# Tuning a minibinder against TPAS_292

The target is the UPF0346 protein TPAS_292 from Carnobacteriaceae, or possibly one domain of it: MRQSFYLFILTYRDPYKKDDKTTFANRVSEDIGFPKQMTDYHELADYLELSGEYTEFMSVFDELFEVYVERNRD

The starting binder is a helical miniprotein of 93 residues: SLIKELLAVAKPYVALIQIVNAIVNKVFAIVKAADSEKEKKKLIKKNKKILDPLFKARRKANQIVLKILKKIDKLTGGGPGSGKKLLAAALNN

The site is mostly helical and rich in acidic side chains. At the start, binder helix 1 lies against the target's loop around Gly52 and Thr55, helix 2 runs past target Asp46, Glu49, Glu63 and Glu66, and helix 3 reaches target Asp20.

All structures and binding effects here come from computation, not experiment. Each candidate makes substitutions in the parent, the best binder so far, which stays in place unless a candidate outperforms it.

## 1. N25T and R58G

What do N25T in helix 1 and R58G in helix 2 do? Computed binding drops sharply. In the parent, Asn25 hydrogen-bonds to target Thr55, while Arg58 pairs with target Glu49 and touches Met58. The candidate cannot be placed reliably, and either substitution could be responsible.

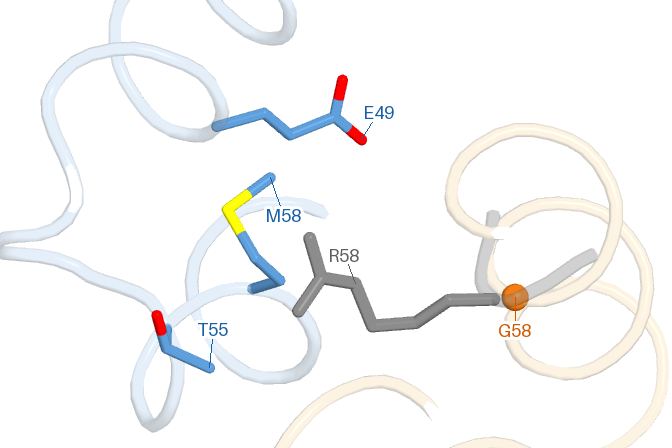
R58G near target Glu49, Thr55 and Met58, with the old side chain gray, the new one orange and target residues blue. Dashes in these pictures mark polar contacts in a single prediction; a bond that most other predictions lack is treated as absent in the text.

## 2. F55R and N62R

How do F55R and N62R fare in helix 2? They are predicted to impair binding greatly. Binder Arg55 and Arg62 form salt bridges with target Asp46 and Asp62 respectively, but the binder shifts and helix 1 loses target Thr55. New charge pairs do not guarantee a net gain.

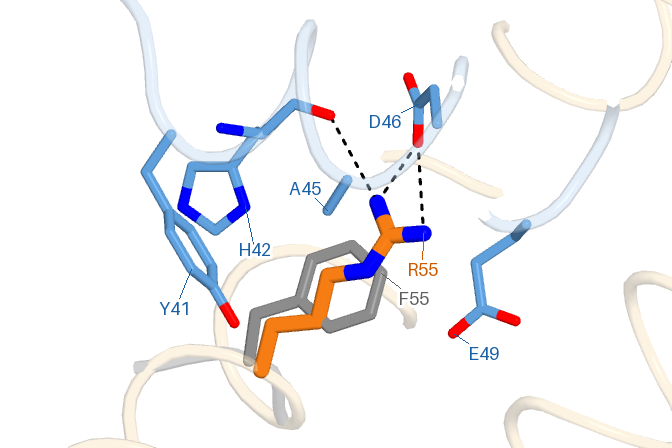
F55R beside target Tyr41, His42, Asp46 and Glu49.

## 3. L66V

Does L66V in helix 2 matter? It is expected to hurt badly. The parent's Leu66 rests against target Glu63 and Glu66. Valine may be too short to reach them, though the candidate's placement is too uncertain to tell.

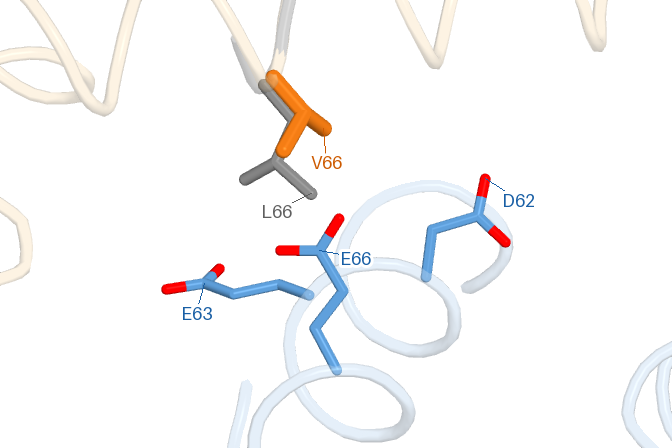
L66V near target Asp62, Glu63 and Glu66.

## 4. N25R and K84R

What follows from N25R in helix 1 with K84R in helix 3? The candidate is predicted to bind far worse and has no dependable arrangement. Arginine could crowd target Thr55, the partner of binder Asn25, or disturb the salt bridges from binder Lys84 to target Asp20 and Glu63.

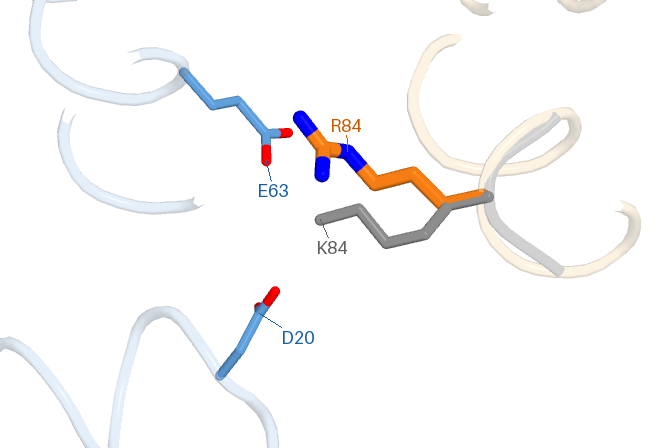
K84R near target Asp20 and Glu63.

## 5. F28A and F55V

What if F28A and F55V shrink two aromatic side chains? Computed binding falls steeply. The parent's Phe28, in helix 1, covers target Leu50, Ser51 and Gly52, while its Phe55 meets target Glu49. The smaller residues probably give up needed packing, and no clear binding mode emerges.

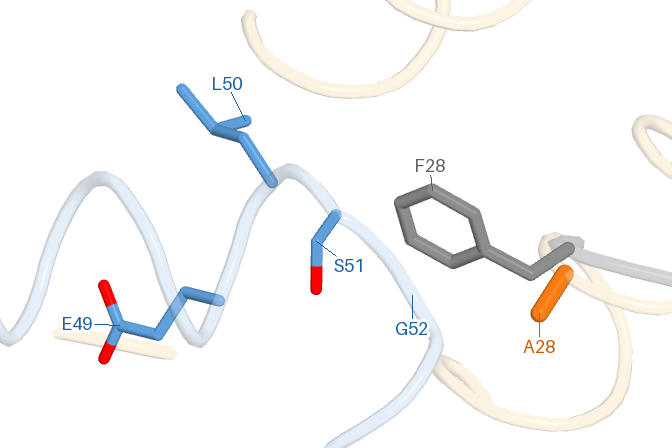
F28A near target Glu49, Leu50, Ser51 and Gly52.

## 6. V24L and N62D

How does V24L in helix 1 combine with N62D? The pair is expected to hurt greatly, leaving the binder's position unresolved. Binder Val24 and Asn62 normally touch target Thr55 and Ser59 respectively. The added negative charge may be repelled by this acidic surface, but leucine's bulk could also contribute.

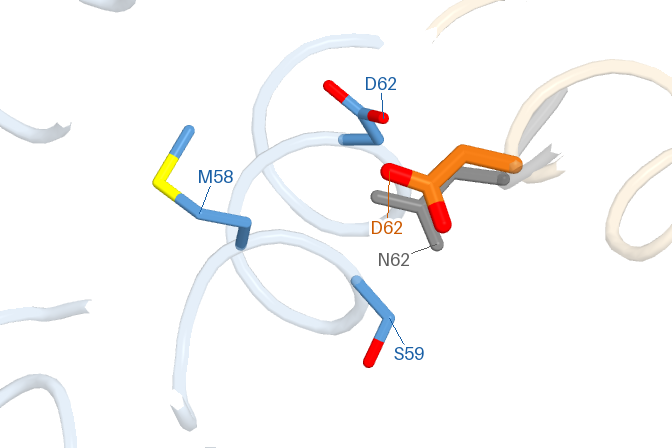
N62D near target Met58, Ser59 and Asp62.

## 7. F55R and L66R

What happens with F55R and L66R in helix 2? Computed binding goes up, and this candidate becomes the parent. Where phenylalanine only leaned on target Glu49, binder Arg55 forms salt bridges with target Asp46 and Glu49, lies along Tyr41, His42 and Ala45, and hydrogen-bonds to His42. Binder Arg66 keeps contact with target Glu63 and adds a salt bridge to Glu66.

Long, positive side chains appear to suit both acidic patches, though this candidate cannot divide the credit. The binder also shifts, with helix 1 leaving target Thr55 for Asp46 and Glu49.

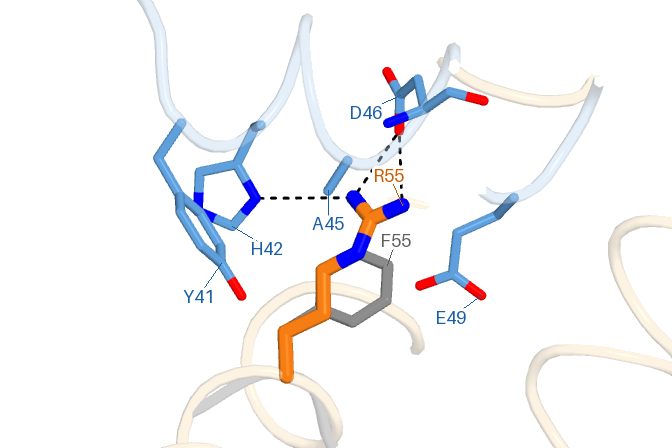
F55R beside target Tyr41, His42, Ala45, Asp46 and Glu49.

## 8. R59K and K84I

What is the effect of R59K in helix 2 with K84I? Predicted binding is much worse. The parent's Arg59 lies against target Tyr41 and Asp62, whereas lysine only grazes Asp62 and Glu66. Binder Ile84 also gives up the salt bridge to target Asp20, so either loss may matter.

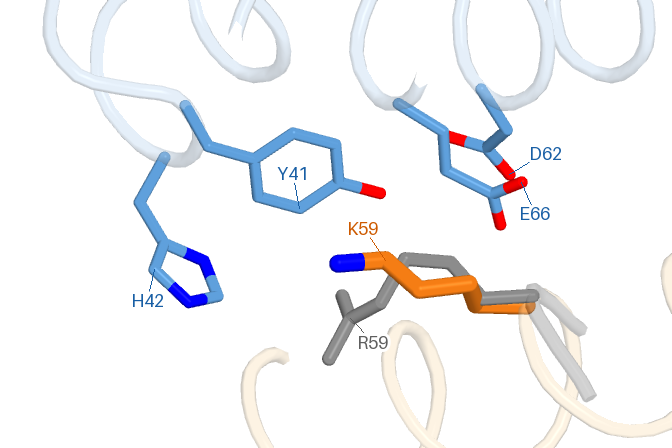
R59K near target Tyr41, His42, Asp62 and Glu66.

## 9. F28Y

Does adding a hydroxyl through F28Y help or hurt? It is expected to hurt severely. Binder Tyr28 keeps the ring's contacts with target Asp46, Glu49 and Leu50 and gains a hydrogen bond to Asp46. However, binder Arg55 loses target Tyr41 and its bridge to Glu49, and binder Arg58 loses its bridge to target Asp62. Accommodating the hydroxyl seems to unsettle more valuable contacts.

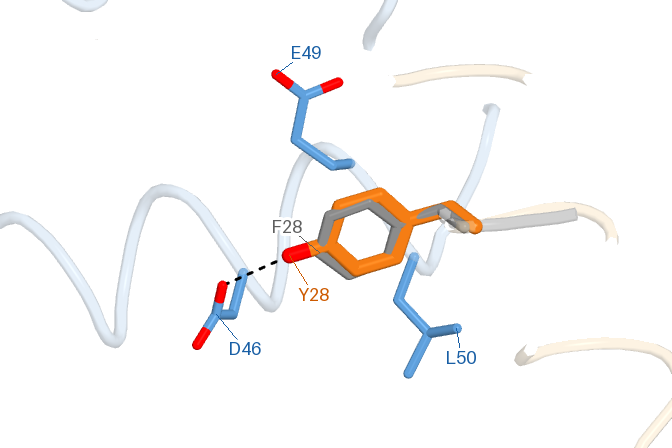
F28Y beside target Asp46, Glu49 and Leu50.

## 10. D52E and R58G

Where do D52E and R58G in helix 2 lead? Computed binding plunges, with no trustworthy placement. The parent's Asp52 hydrogen-bonds to target His42, and its Arg58 bridges target Glu49 and Asp62. Glycine cannot make those bridges, a plausible cause, although R58G is not tested alone.

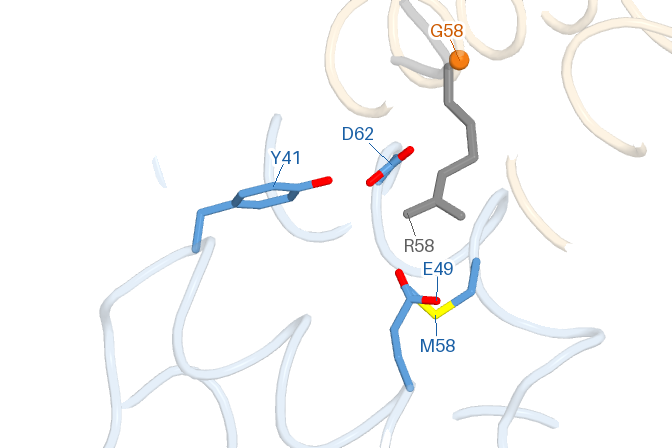
R58G near target Tyr41, Glu49, Met58 and Asp62.

## 11. E5L and N62R

What about E5L in helix 1 with N62R? This candidate is predicted to bind much worse. Binder position 5 makes no lasting target contact either way. Binder Arg62 trades asparagine's hydrogen bonds to target Ser59 and Asp62 for an Asp62 salt bridge and a bond to the Met58 backbone. Meanwhile binder Arg55 loses its bridge to target Glu49, suggesting that the larger residue disturbs the surrounding fit.

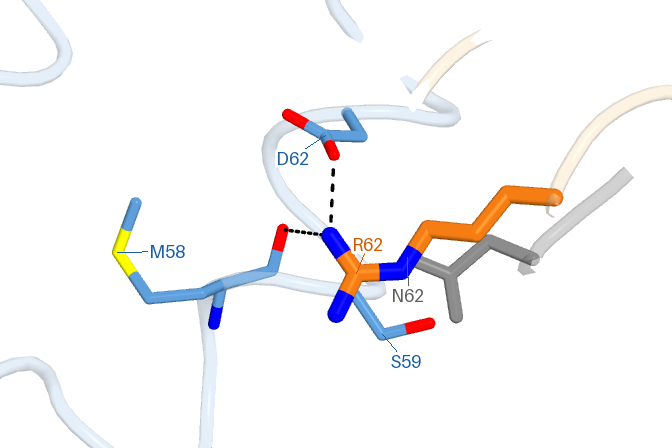
N62R beside target Met58, Ser59 and Asp62.

## 12. I44L

Does the isomer swap I44L in helix 2 change anything? Computed binding goes down. Leucine sits against target Asp46, which isoleucine only brushes, but binder Asn62 loses its hydrogen bonds and binder Arg58 leaves target Met58. Those losses apparently outweigh the closer fit.

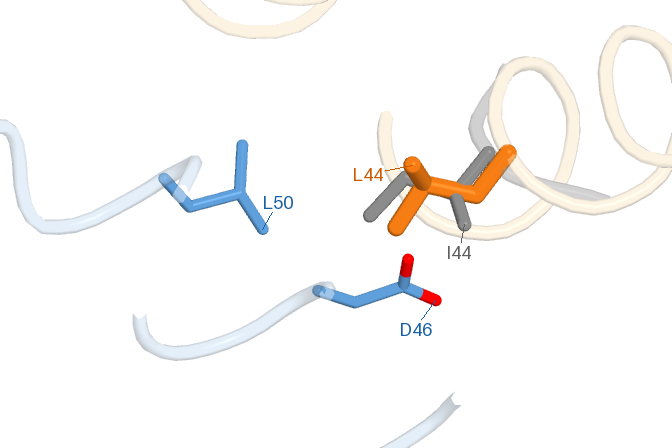
I44L near target Asp46 and Leu50.

## 13. R55F

What does the reversion R55F do? It is predicted to impair binding heavily. Phenylalanine touches target Glu49 and Leu50 but cannot replace the salt bridges to Asp46 and Glu49, and helix 1 slides back to target Thr55. This isolates binder Arg55 as important to the shifted arrangement, which Arg66 alone does not hold.

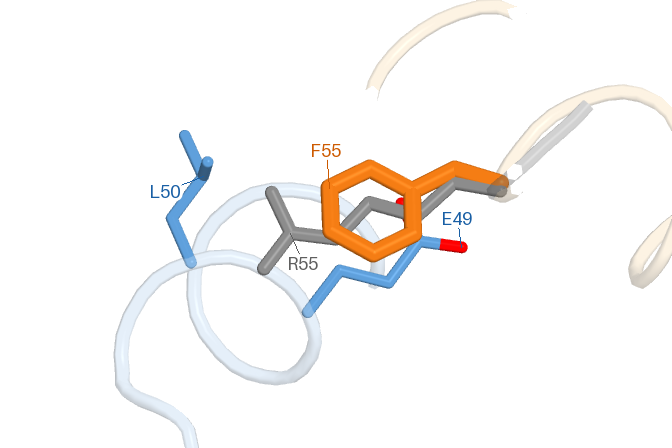
R55F beside target Glu49 and Leu50.

## 14. R55F and Q63R

And if Q63R joins R55F in helix 2? Computed binding again falls far below the parent's. The binder shifts, with its Phe55 against target Glu49 and Leu50. Binder Arg63 loses glutamine's hydrogen bond to target Glu66 and scarcely reaches Tyr41 and Asp62, so the relocated charge offers no evident rescue.

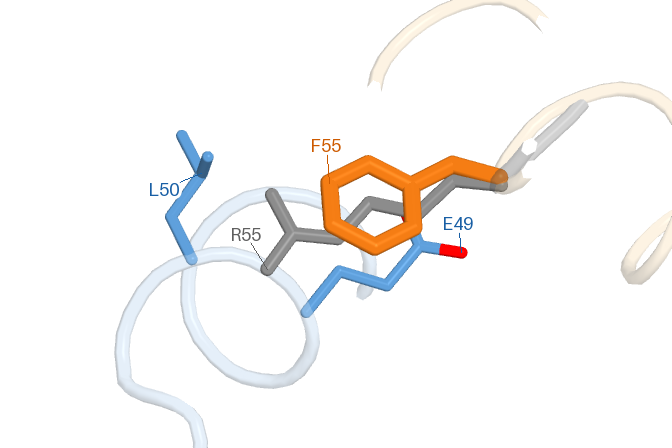
R55F with target Glu49 and Leu50.

## 15. V24Y and R59M

How do V24Y and R59M perform? They are expected to hurt substantially. The parent's Val24 touches target Glu49, and its Arg59 meets target Tyr41 and Asp62. Crowding by tyrosine or poorer packing by methionine is possible, but the modelled complex is too uncertain to decide.

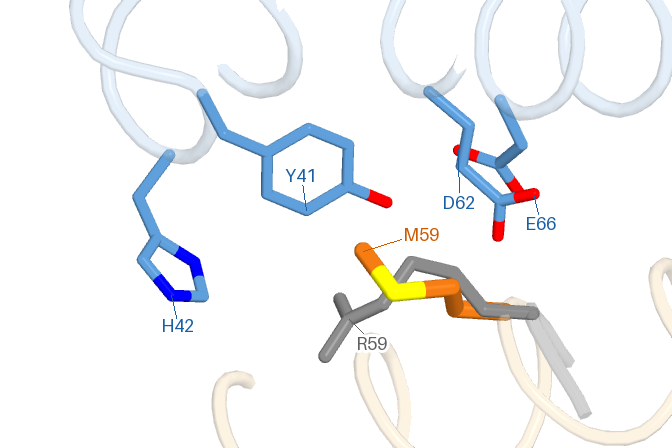
R59M near target Tyr41, His42, Asp62 and Glu66.

## 16. F28I and R58Y

What comes of F28I with R58Y? The candidate is predicted to bind worse. It sits differently altogether, with binder Ile28 on target Glu43 and Tyr47, and binder Tyr58 hydrogen-bonding to target Asp31, Tyr47 and the Gly33 backbone. Losing both the binder's Phe28 ring and its Arg58 salt bridges probably releases the previous arrangement.

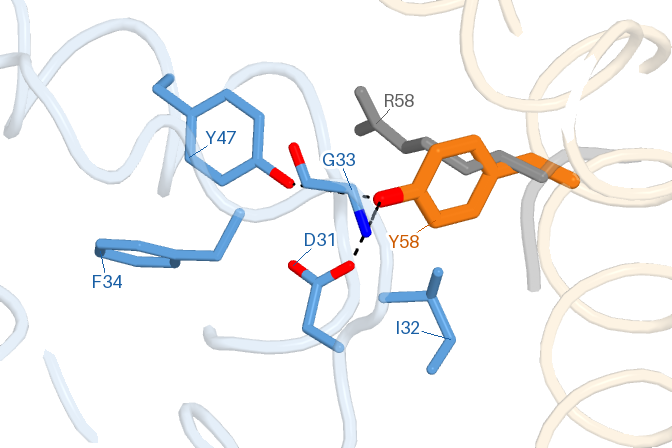
R58Y near target Asp31, Gly33 and Tyr47.

## 17. R59W

How does R59W affect the design? It is predicted to improve binding, making this candidate the parent. Binder Trp59 keeps arginine's contacts with target Tyr41 and Asp62 and extends to Phe65 and Glu66. Broad surface coverage seems to count for more than positive charge here. Elsewhere, binder Lys32 gains a hydrogen bond to the target's Ser51 backbone, while binder Asp52 loses one to target His42.

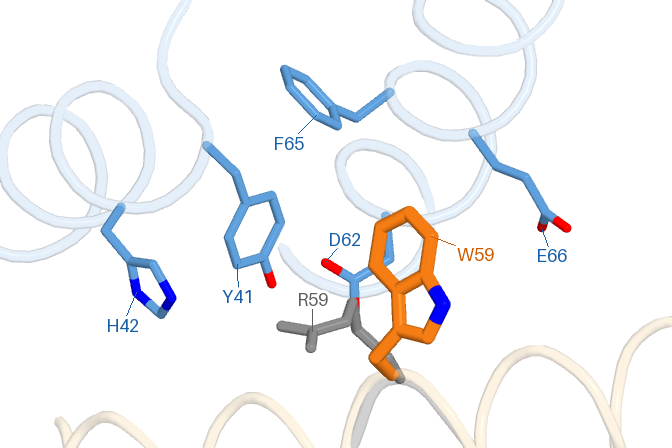
R59W beside target Tyr41, Asp62, Phe65 and Glu66.

## 18. R55L and N62Y

What do R55L and N62Y bring? Computed binding declines sharply, and no convincing complex forms. Leucine cannot make arginine's salt bridges to target Asp46 and Glu49, and tyrosine may be too bulky for asparagine's place beside target Ser59 and Asp62.

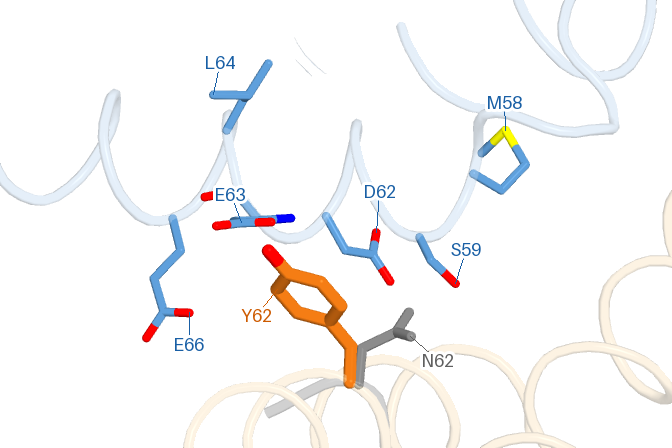
N62Y near target Met58, Ser59, Asp62 and Glu63.

## 19. F28Q and R55Q

How does the design respond to F28Q and R55Q? It is predicted to bind far worse, with no settled position. Glutamine offers neither the ring that covers target Asp46, Glu49 and Leu50 nor the charge that pairs with those acids. Either loss could explain the result.

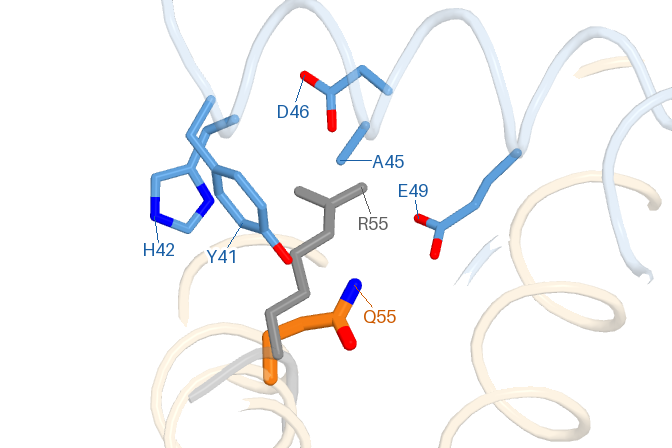
R55Q near target Tyr41, His42, Asp46 and Glu49.

## What this target wants

The best design is candidate 17, which carries F55R, L66R and R59W and is predicted to bind far better than the start: SLIKELLAVAKPYVALIQIVNAIVNKVFAIVKAADSEKEKKKLIKKNKKILDPLRKARWKANQIVRKILKKIDKLTGGGPGSGKKLLAAALNN

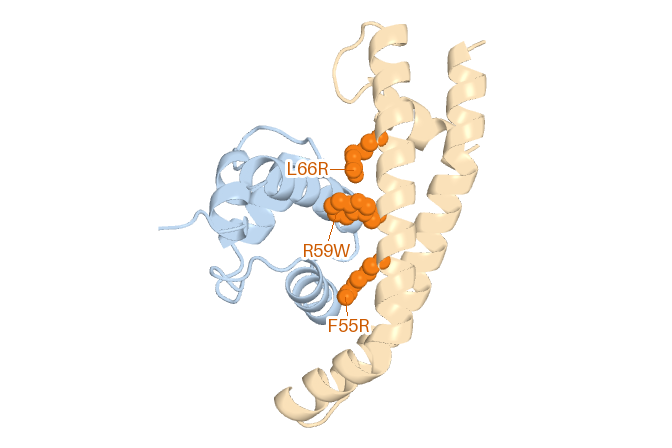
The final complex, with the target pale blue, the binder pale orange and the side chains changed by F55R, R59W and L66R as orange spheres.

The predictions favor a binder whose helix 2 presents long, positive side chains to the target's acids. Binder Arg55, paired with target Asp46 and Glu49, has the clearest support. Binder Arg58 bridges target Glu49 and Asp62, binder Arg66 meets target Glu66, and Lys84 on helix 3 reaches target Asp20, though the evidence for these three comes from paired substitutions.

They also favor aromatic packing at two binder positions: tryptophan at 59, against target Tyr41 and Phe65, and phenylalanine at 28, against target Leu50 and its acidic neighbours. Binder position 62 appears to prefer a small, neutral hydrogen-bonding residue such as asparagine.

The computed results argue against shortening the binder's arginines at 55 and 58, or placing bulk or negative charge at 62. They also discourage judging a substitution by its own new contact: F28Y and I44L each gain one locally, yet lose others across the interface and are predicted to bind worse.